The target is a DUF910 family protein from Thermoactinomycetaceae.

Target sequence: MESSIRTMTDVRALLKRFGTIIYTGDELGDLDLMEEELAELHRWGIIETAEYIAACMVIRRRRMELDN

Starting minibinder: DGNMEVELEPKPNATLDVIIKSKDPALVQRLVLRILDRVLDFAEANPGLGAIAKAFPNEDGNMVVRIVAPTDKDQELFKEQVEEAVEEFKAQ

Modelled complex:
Amino acid sequence: MESSIRTMTDVRALLKRFGTIIYTGDELGDLDLMEEELAELHRWGIIETAEYIAACMVIRRRRMELDN
Amino acid sequence: DGNMEVELEPKPNATLDVIIKSKDPALVQRLVLRILDRVLDFAEANPGLGAIAKAFPNEDGNMVVRIVAPTDKDQELFKEQVEEAVEEFKAQ
């Protein structure tokens, strides 16, 4: 069953499950760091492609909200 | 407990290493998640604070949670939170 990754809270929970917290006060910078960490988890097969794509879509959406 | 040791090692650049020495991997994982929960909750509750934390095994095979804060003063606050989380974990 594919986990429903729909919000930035869900993305942070995914990263925390695999040992990473990114919360610096620079949200655009945080989004970049989160994407890099998710890519590494996916590259090593720690998260499935469906989880990776879903998390990246959430990050993309949040980035668009922040860029107006 | 008597077969788990937790060492808090302050490092330069507002960095804290929390070193968990235990041969019980399930216990280690539960403590790691408890520490990460506490760090995130504290950062979210206190505007102006922030943190990056990452868990990884060190060369000795012990799990380390490395926490980086914006300043040494802020890191002392995270250190206190981690100490409380560890005490609570051991008491359950």
């Amino acid at each position: 069953m594919e986990s429903s990754i729909r919000t930035m809270t869900d993305v942070r929970a995914l990263l925390k499950r695999f040992g990473t917290i990114i919360y610096t006060g620079d949200e655009l910078g945080d989004l970049d760091l989160m994407e890099e960490e998710l890519a590494e988890l996916h590259r090593w097969g720690i998260i499935e492609t469906a989880e990776y794509i879903a998390a990246c879509m959430v990050i993309r959406r949040r980035r668009m909200e922040l860029d107006n | 407990d008597g077969n788990m040791e937790v060492e808090l090692e302050p490092k330069p650049n507002a960095t804290l290493d929390v070193i968990i020495k235990s041969k019980d991997p399930a216990l280690v994982q539960r403590l790691v998640l408890r520490i990460l929960d506490r760090v995130l909750d504290f950062a979210e509750a206190n505007p102006g604070l922030g943190a990056i934390a990452k868990a990884f095994p060190n060369e000795d095979g012990n799990m380390v949670v490395r926490i980086v804060a914006p300043t040494d003063k802020d890191q002392e606050l995270f250190k206190e939170q981690v100490e409380e989380a560890v005490e609570e974990f051991k008491a359950q």

Every structure and every effect on binding described here is a computational prediction, not a measurement.

## Variant 1: A55N

A55N lowers predicted affinity. Binder position 55, in strand 3, makes a backbone hydrogen bond to target G19 with either side chain, so the contacts do not explain the loss. The starting design remains the parent.

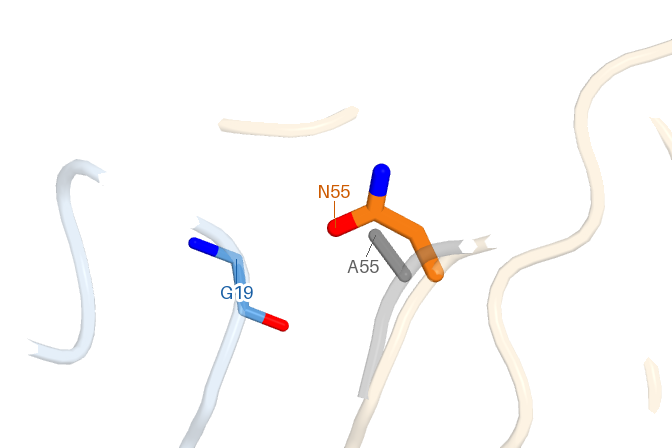
A55N beside target G19, with the old side chain in gray, the new one in orange and the target in blue. In every panel, a dashed line is a polar contact in that particular model; the text follows the consensus of the predictions, so the two can differ.

## Variant 2: A43L

With A43L, the modelled interaction gets stronger. This helix 1 position rests against target Y23 before and after, and binder V39 gains a contact with target I21. The larger leucine probably covers the aromatic ring better than alanine. This variant becomes the parent.

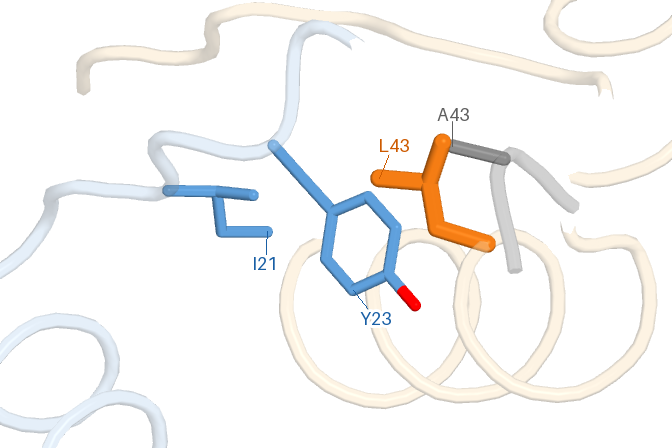
A43L with target I21 and Y23.

## Variant 3: L36F+L43A

L36F+L43A is far less likely to bind, by the model. In the parent, L36 of helix 1 nestles against target K16, G19 and I21, while L43 meets target Y23. The variant cannot be placed reliably on the target. Phenylalanine may be too bulky at 36, but its effect is mixed with the loss of the favorable L43.

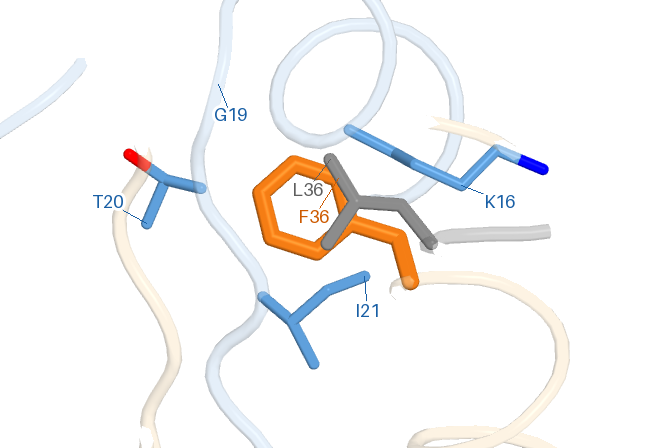
L36F among target K16, G19, T20 and I21.

## Variant 4: L33Y

The modelled interface deteriorates with L33Y. The helix 1 leucine lies against target R17, whereas tyrosine hydrogen-bonds to that residue's backbone, and binder K54 picks up a contact with target T20. The new bond apparently does not repay the lost nonpolar packing.

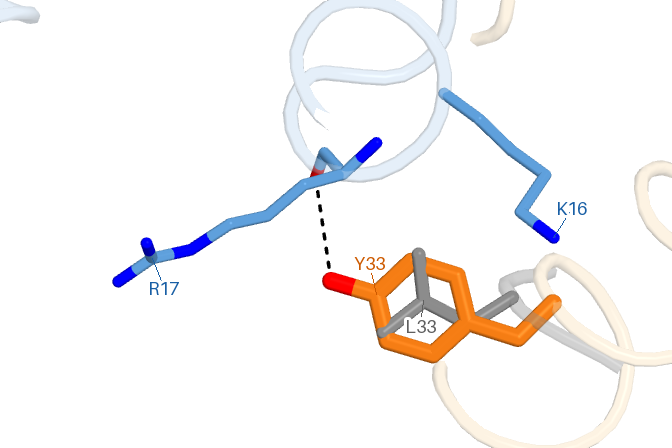
Binder replacement L33Y near target K16 and R17.

## Variant 5: L43Y+E44R

Predicted affinity falls sharply with L43Y+E44R. Tyrosine at 43 still meets target Y23, but arginine at 44 gives up the glutamate's contact with it. Binder L33, D37 and L40 lose their packing against target R17, K16 and R12, respectively, although binder I52 gains target I22. The pattern suggests that helix 1 shifts, and either replacement could be responsible.

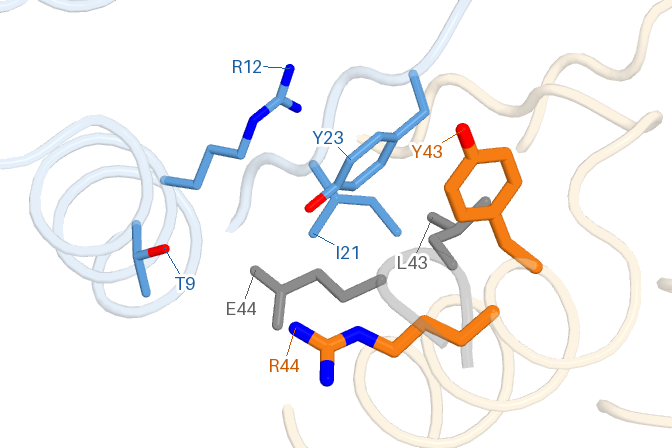
L43Y+E44R with target T9, R12, I21 and Y23.

## Variant 6: D37E

D37E leaves predicted affinity about level and is not kept. The binder's aspartate, in helix 1, lies against target K16 and forms a salt bridge with it, while the longer glutamate only grazes the lysine. This bridge may contribute little, as is common for charge pairs exposed to water.

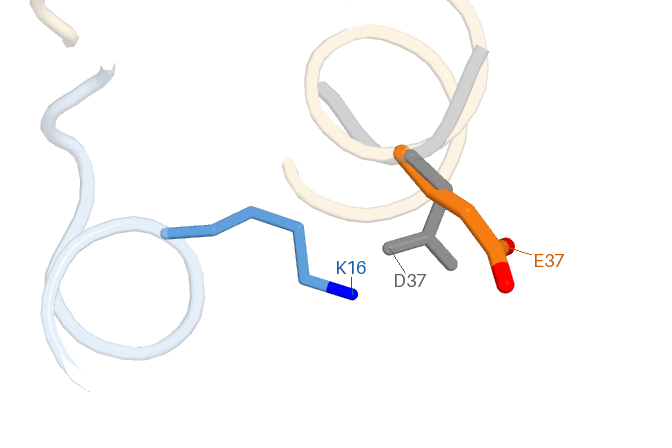
Binder replacement D37E beside target K16.

## Variant 7: A53Q

A53Q is expected to reduce affinity greatly. The alanine in strand 3 both touches target I21 and pairs with it through a backbone hydrogen bond. With glutamine, no dependable binding arrangement emerges. A long polar side chain probably cannot fit where the two strands meet.

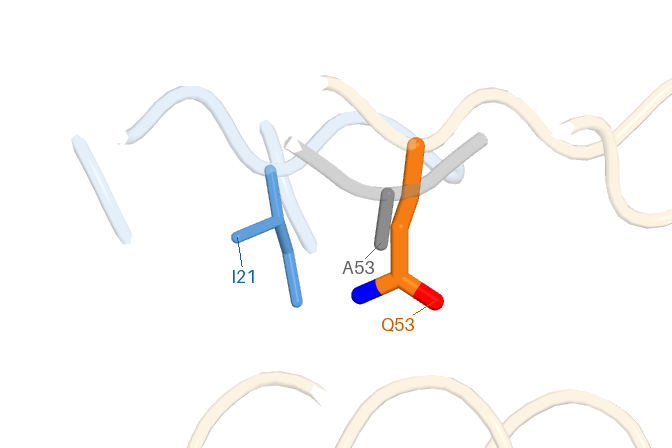
A53Q next to target I21.

## Variant 8: L36Y

L36Y makes the modelled interaction much weaker. Leucine fits against target K16, G19 and I21, but with tyrosine the binder's placement becomes uncertain. Together with the earlier phenylalanine variant, this single replacement suggests that the site has no room for an aromatic ring.

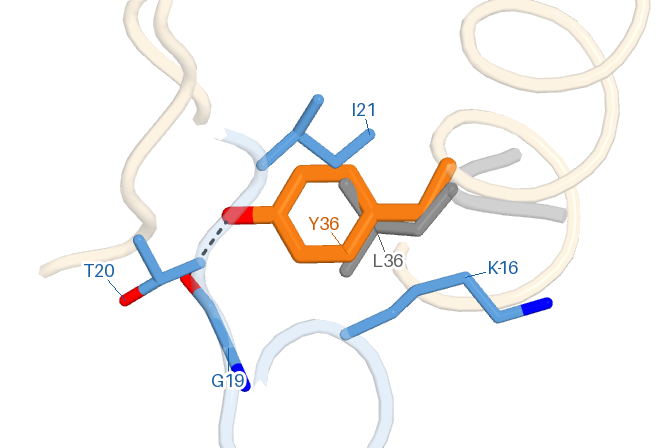
L36Y with target K16, G19, T20 and I21.

## Variant 9: L40M+G50A

The modelled interface improves with L40M+G50A. Methionine in helix 1 keeps the leucine's contacts with target R12, K16 and I21. At loop position 50, glycine only skims target Y23 and T24, whereas alanine settles against T24. Binder E44 also gains a hydrogen bond to target Y23. The added methyl group may fill a gap and steady the loop, though this variant cannot separate the two replacements. Both pass into the new parent.

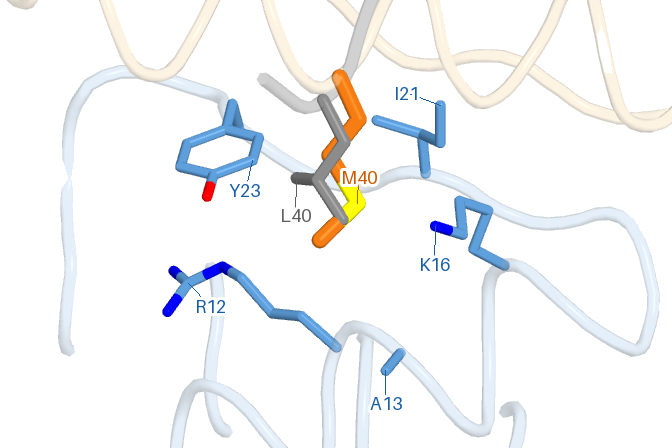
L40M among target R12, A13, K16, I21 and Y23.

## Variant 10: P25E+A51F

P25E+A51F brings a large fall in predicted affinity. Binder position 25, in helix 1, makes no lasting target contact in either form. Phenylalanine at 51, in strand 3, retains the backbone bond to target Y23 and reaches target I21, while binder I52 gains target I22. However, binder D37, V39 and M40 lose their packing against target K16, I21 and R12. The ring may crowd the helix away, although an effect of removing the proline cannot be excluded.

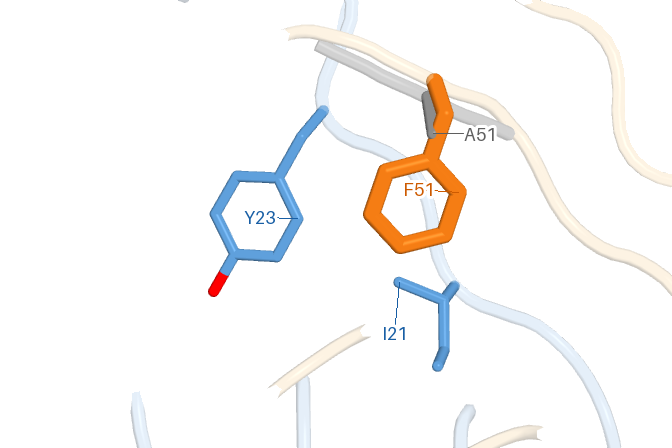
A51F beside target I21 and Y23.

## Variant 11: R38N+E44Q

Predicted affinity rises with R38N+E44Q, which becomes the parent. Both positions lie in helix 1, and neither residue at 38 engages the target steadily. Glutamine at 44 preserves the hydrogen bond to target Y23 but not the glutamate's packing against it. Each replacement removes a charge, but the contacts do not reveal which one helps or why.

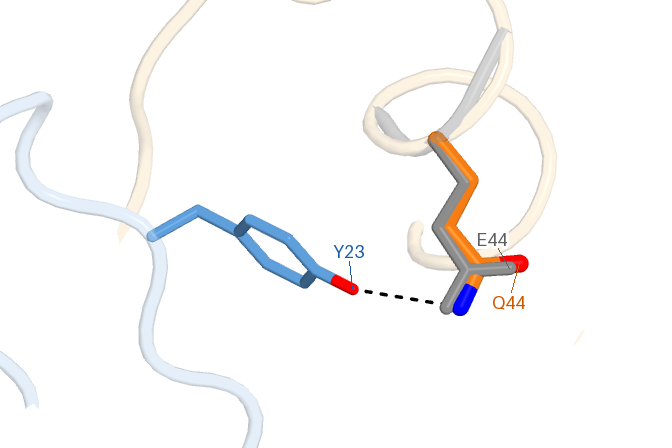
E44Q with target Y23.

## Variant 12: P10N

With P10N, the modelled interaction is essentially unchanged. Neither proline nor asparagine at this strand 1 position holds a contact with the target, which fits the neutral result. The parent keeps its proline.

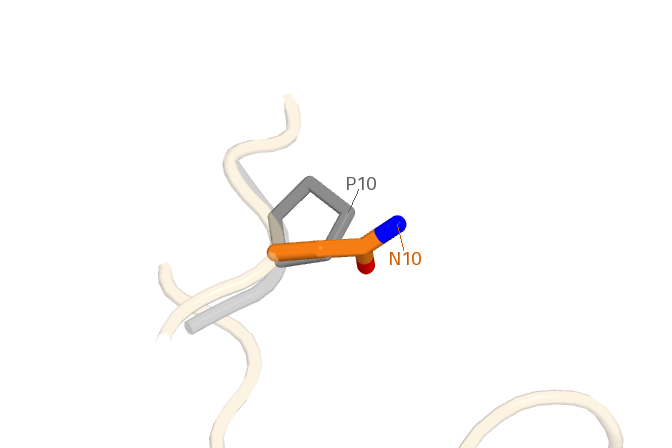
P10N, with no target residue near enough to be drawn.

## Variant 13: L36S+A55H

The modelled interface deteriorates badly with L36S+A55H. Where leucine at 36 sits against target G19 and I21, serine merely brushes target K16 and I21. Histidine at 55 touches target G19 but loses the backbone bond to it. Binder L33 also parts from target R17, while binder Q44 and K54 gain packing against target Y23 and T20. Lost hydrophobic contact and frayed strand pairing are both plausible causes.

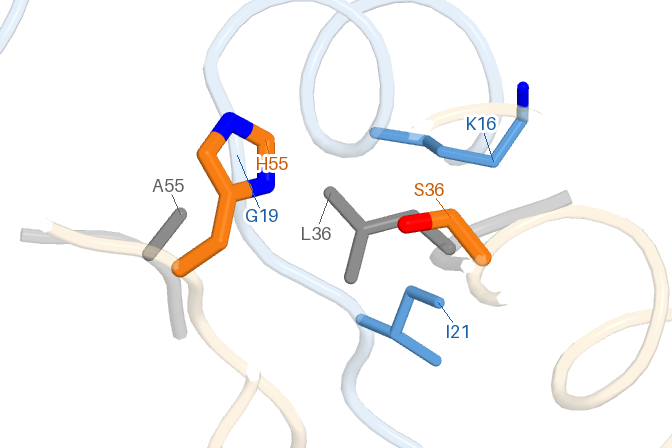
L36S+A55H with target K16, G19 and I21.

## Variant 14: K54Y

By the model, K54Y makes binding far less likely. The strand 3 lysine forms a salt bridge with target E37, while tyrosine makes only glancing contact with target G19 and T20. This charge pair appears to matter much more than the one involving target K16.

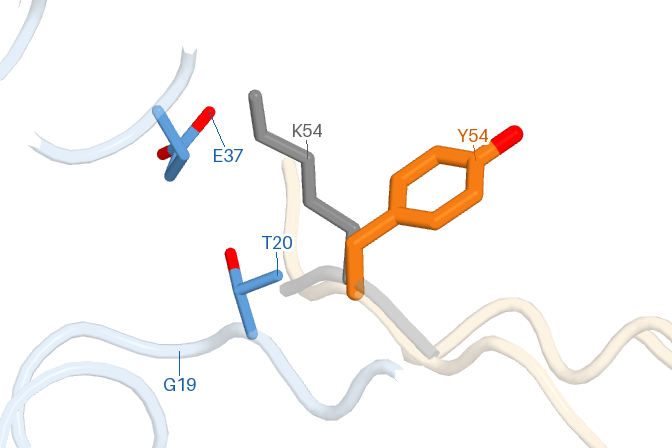
K54Y near target G19, T20 and E37.

## Variant 15: L36Y+I52W

L36Y+I52W is expected to cut affinity severely. The parent's L36 contacts target G19 and I21, and its I52, in strand 3, contacts target T24. The variant has no well-defined position on the target. Since L36Y alone had the same effect in an earlier parent, little can be learned about tryptophan at 52.

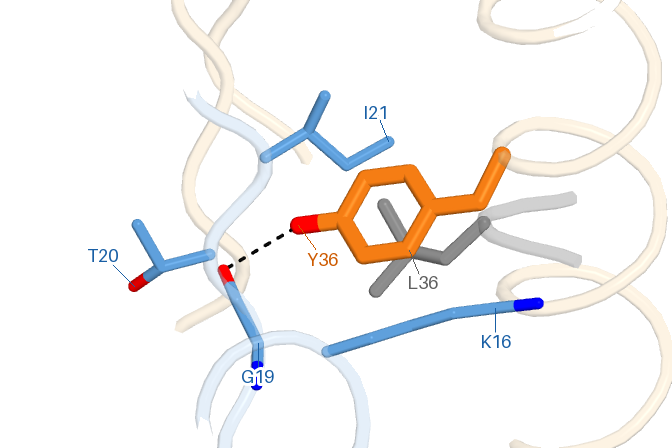
L36Y beside target K16, G19, T20 and I21.

## Variant 16: A50G

The modelled interaction gets much weaker with A50G. Restoring glycine reduces the loop's packing against target T24 to a faint touch on target Y23 and T24, and binder Q44 loses its hydrogen bond to target Y23. This reversal isolates the value of A50, which probably both supplies a contact and supports the neighboring bond. The separate contribution of M40 remains unknown.

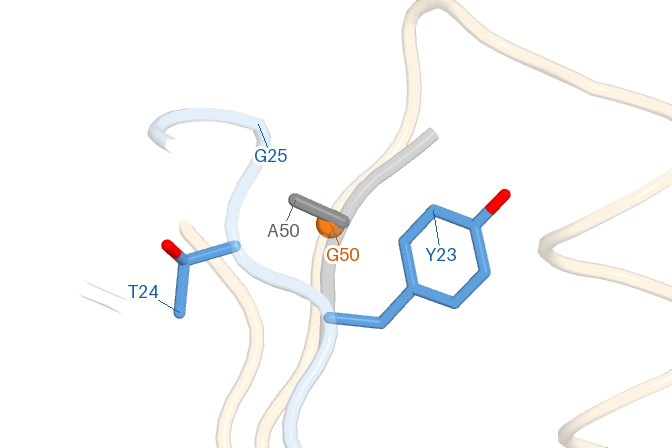
A50G with target Y23, T24 and G25.

## Variant 17: L36Y+L43V

Predicted affinity drops steeply with L36Y+L43V. The parent's two leucines cover target G19, I21 and Y23, but the variant yields no trustworthy complex to compare. Tyrosine at 36 is probably enough to explain the result, so the shorter valine at 43 cannot be judged separately.

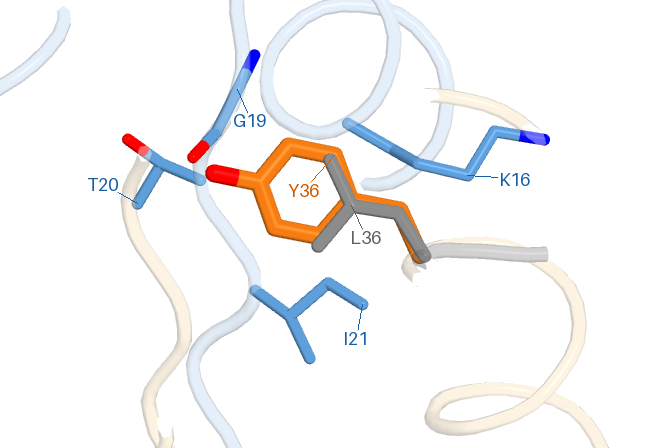
L36Y laid onto the parent's pose, with target K16, G19, T20 and I21.

## The resulting design and the target's preferences

The best design is variant 11, which carries R38N+L40M+A43L+E44Q+G50A. Its predicted affinity is far above that of the starting design, and its interface is modelled with confidence.

Final sequence: DGNMEVELEPKPNATLDVIIKSKDPALVQRLVLRILDNVMDFLQANPGLAAIAKAFPNEDGNMVVRIVAPTDKDQELFKEQVEEAVEEFKAQ

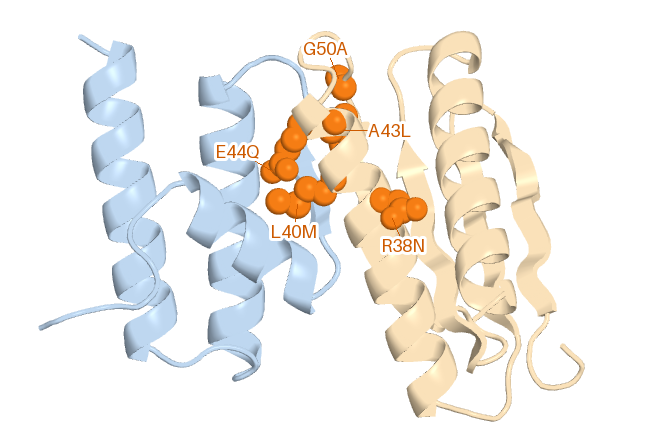
The final complex, with the target in pale blue, the binder in pale orange and the side chains that differ from the start as orange spheres.

The predictions favor a binder that pairs a strand with the target's strand and lays a helix over the adjoining side chains. Binder A51, A53 and A55 make backbone hydrogen bonds to target Y23, I21 and G19. They are best kept small, since every variant that enlarges one loses predicted affinity, although position 51 is never changed alone. Between them, binder I52 contacts target T24, and position 54 favors a positive charge facing target E37. In the preceding loop, alanine at 50 is strongly preferred to glycine.

Along the binder's helix, the predictions favor nonaromatic hydrophobic side chains: L33 against target R17, L36 against target G19 and I21, V39 against target I21, M40 across target R12, K16, I21 and Y23, and L43 against target Y23. Binder Q44 adds a hydrogen bond to that tyrosine, while binder position 37 accepts either acidic residue.

The clearest things to avoid, by the model, are an aromatic ring at binder position 36, glycine at 50, glutamine at 53 and tyrosine in place of K54. Tyrosine at 33 and asparagine at 55 carry smaller but clear predicted costs.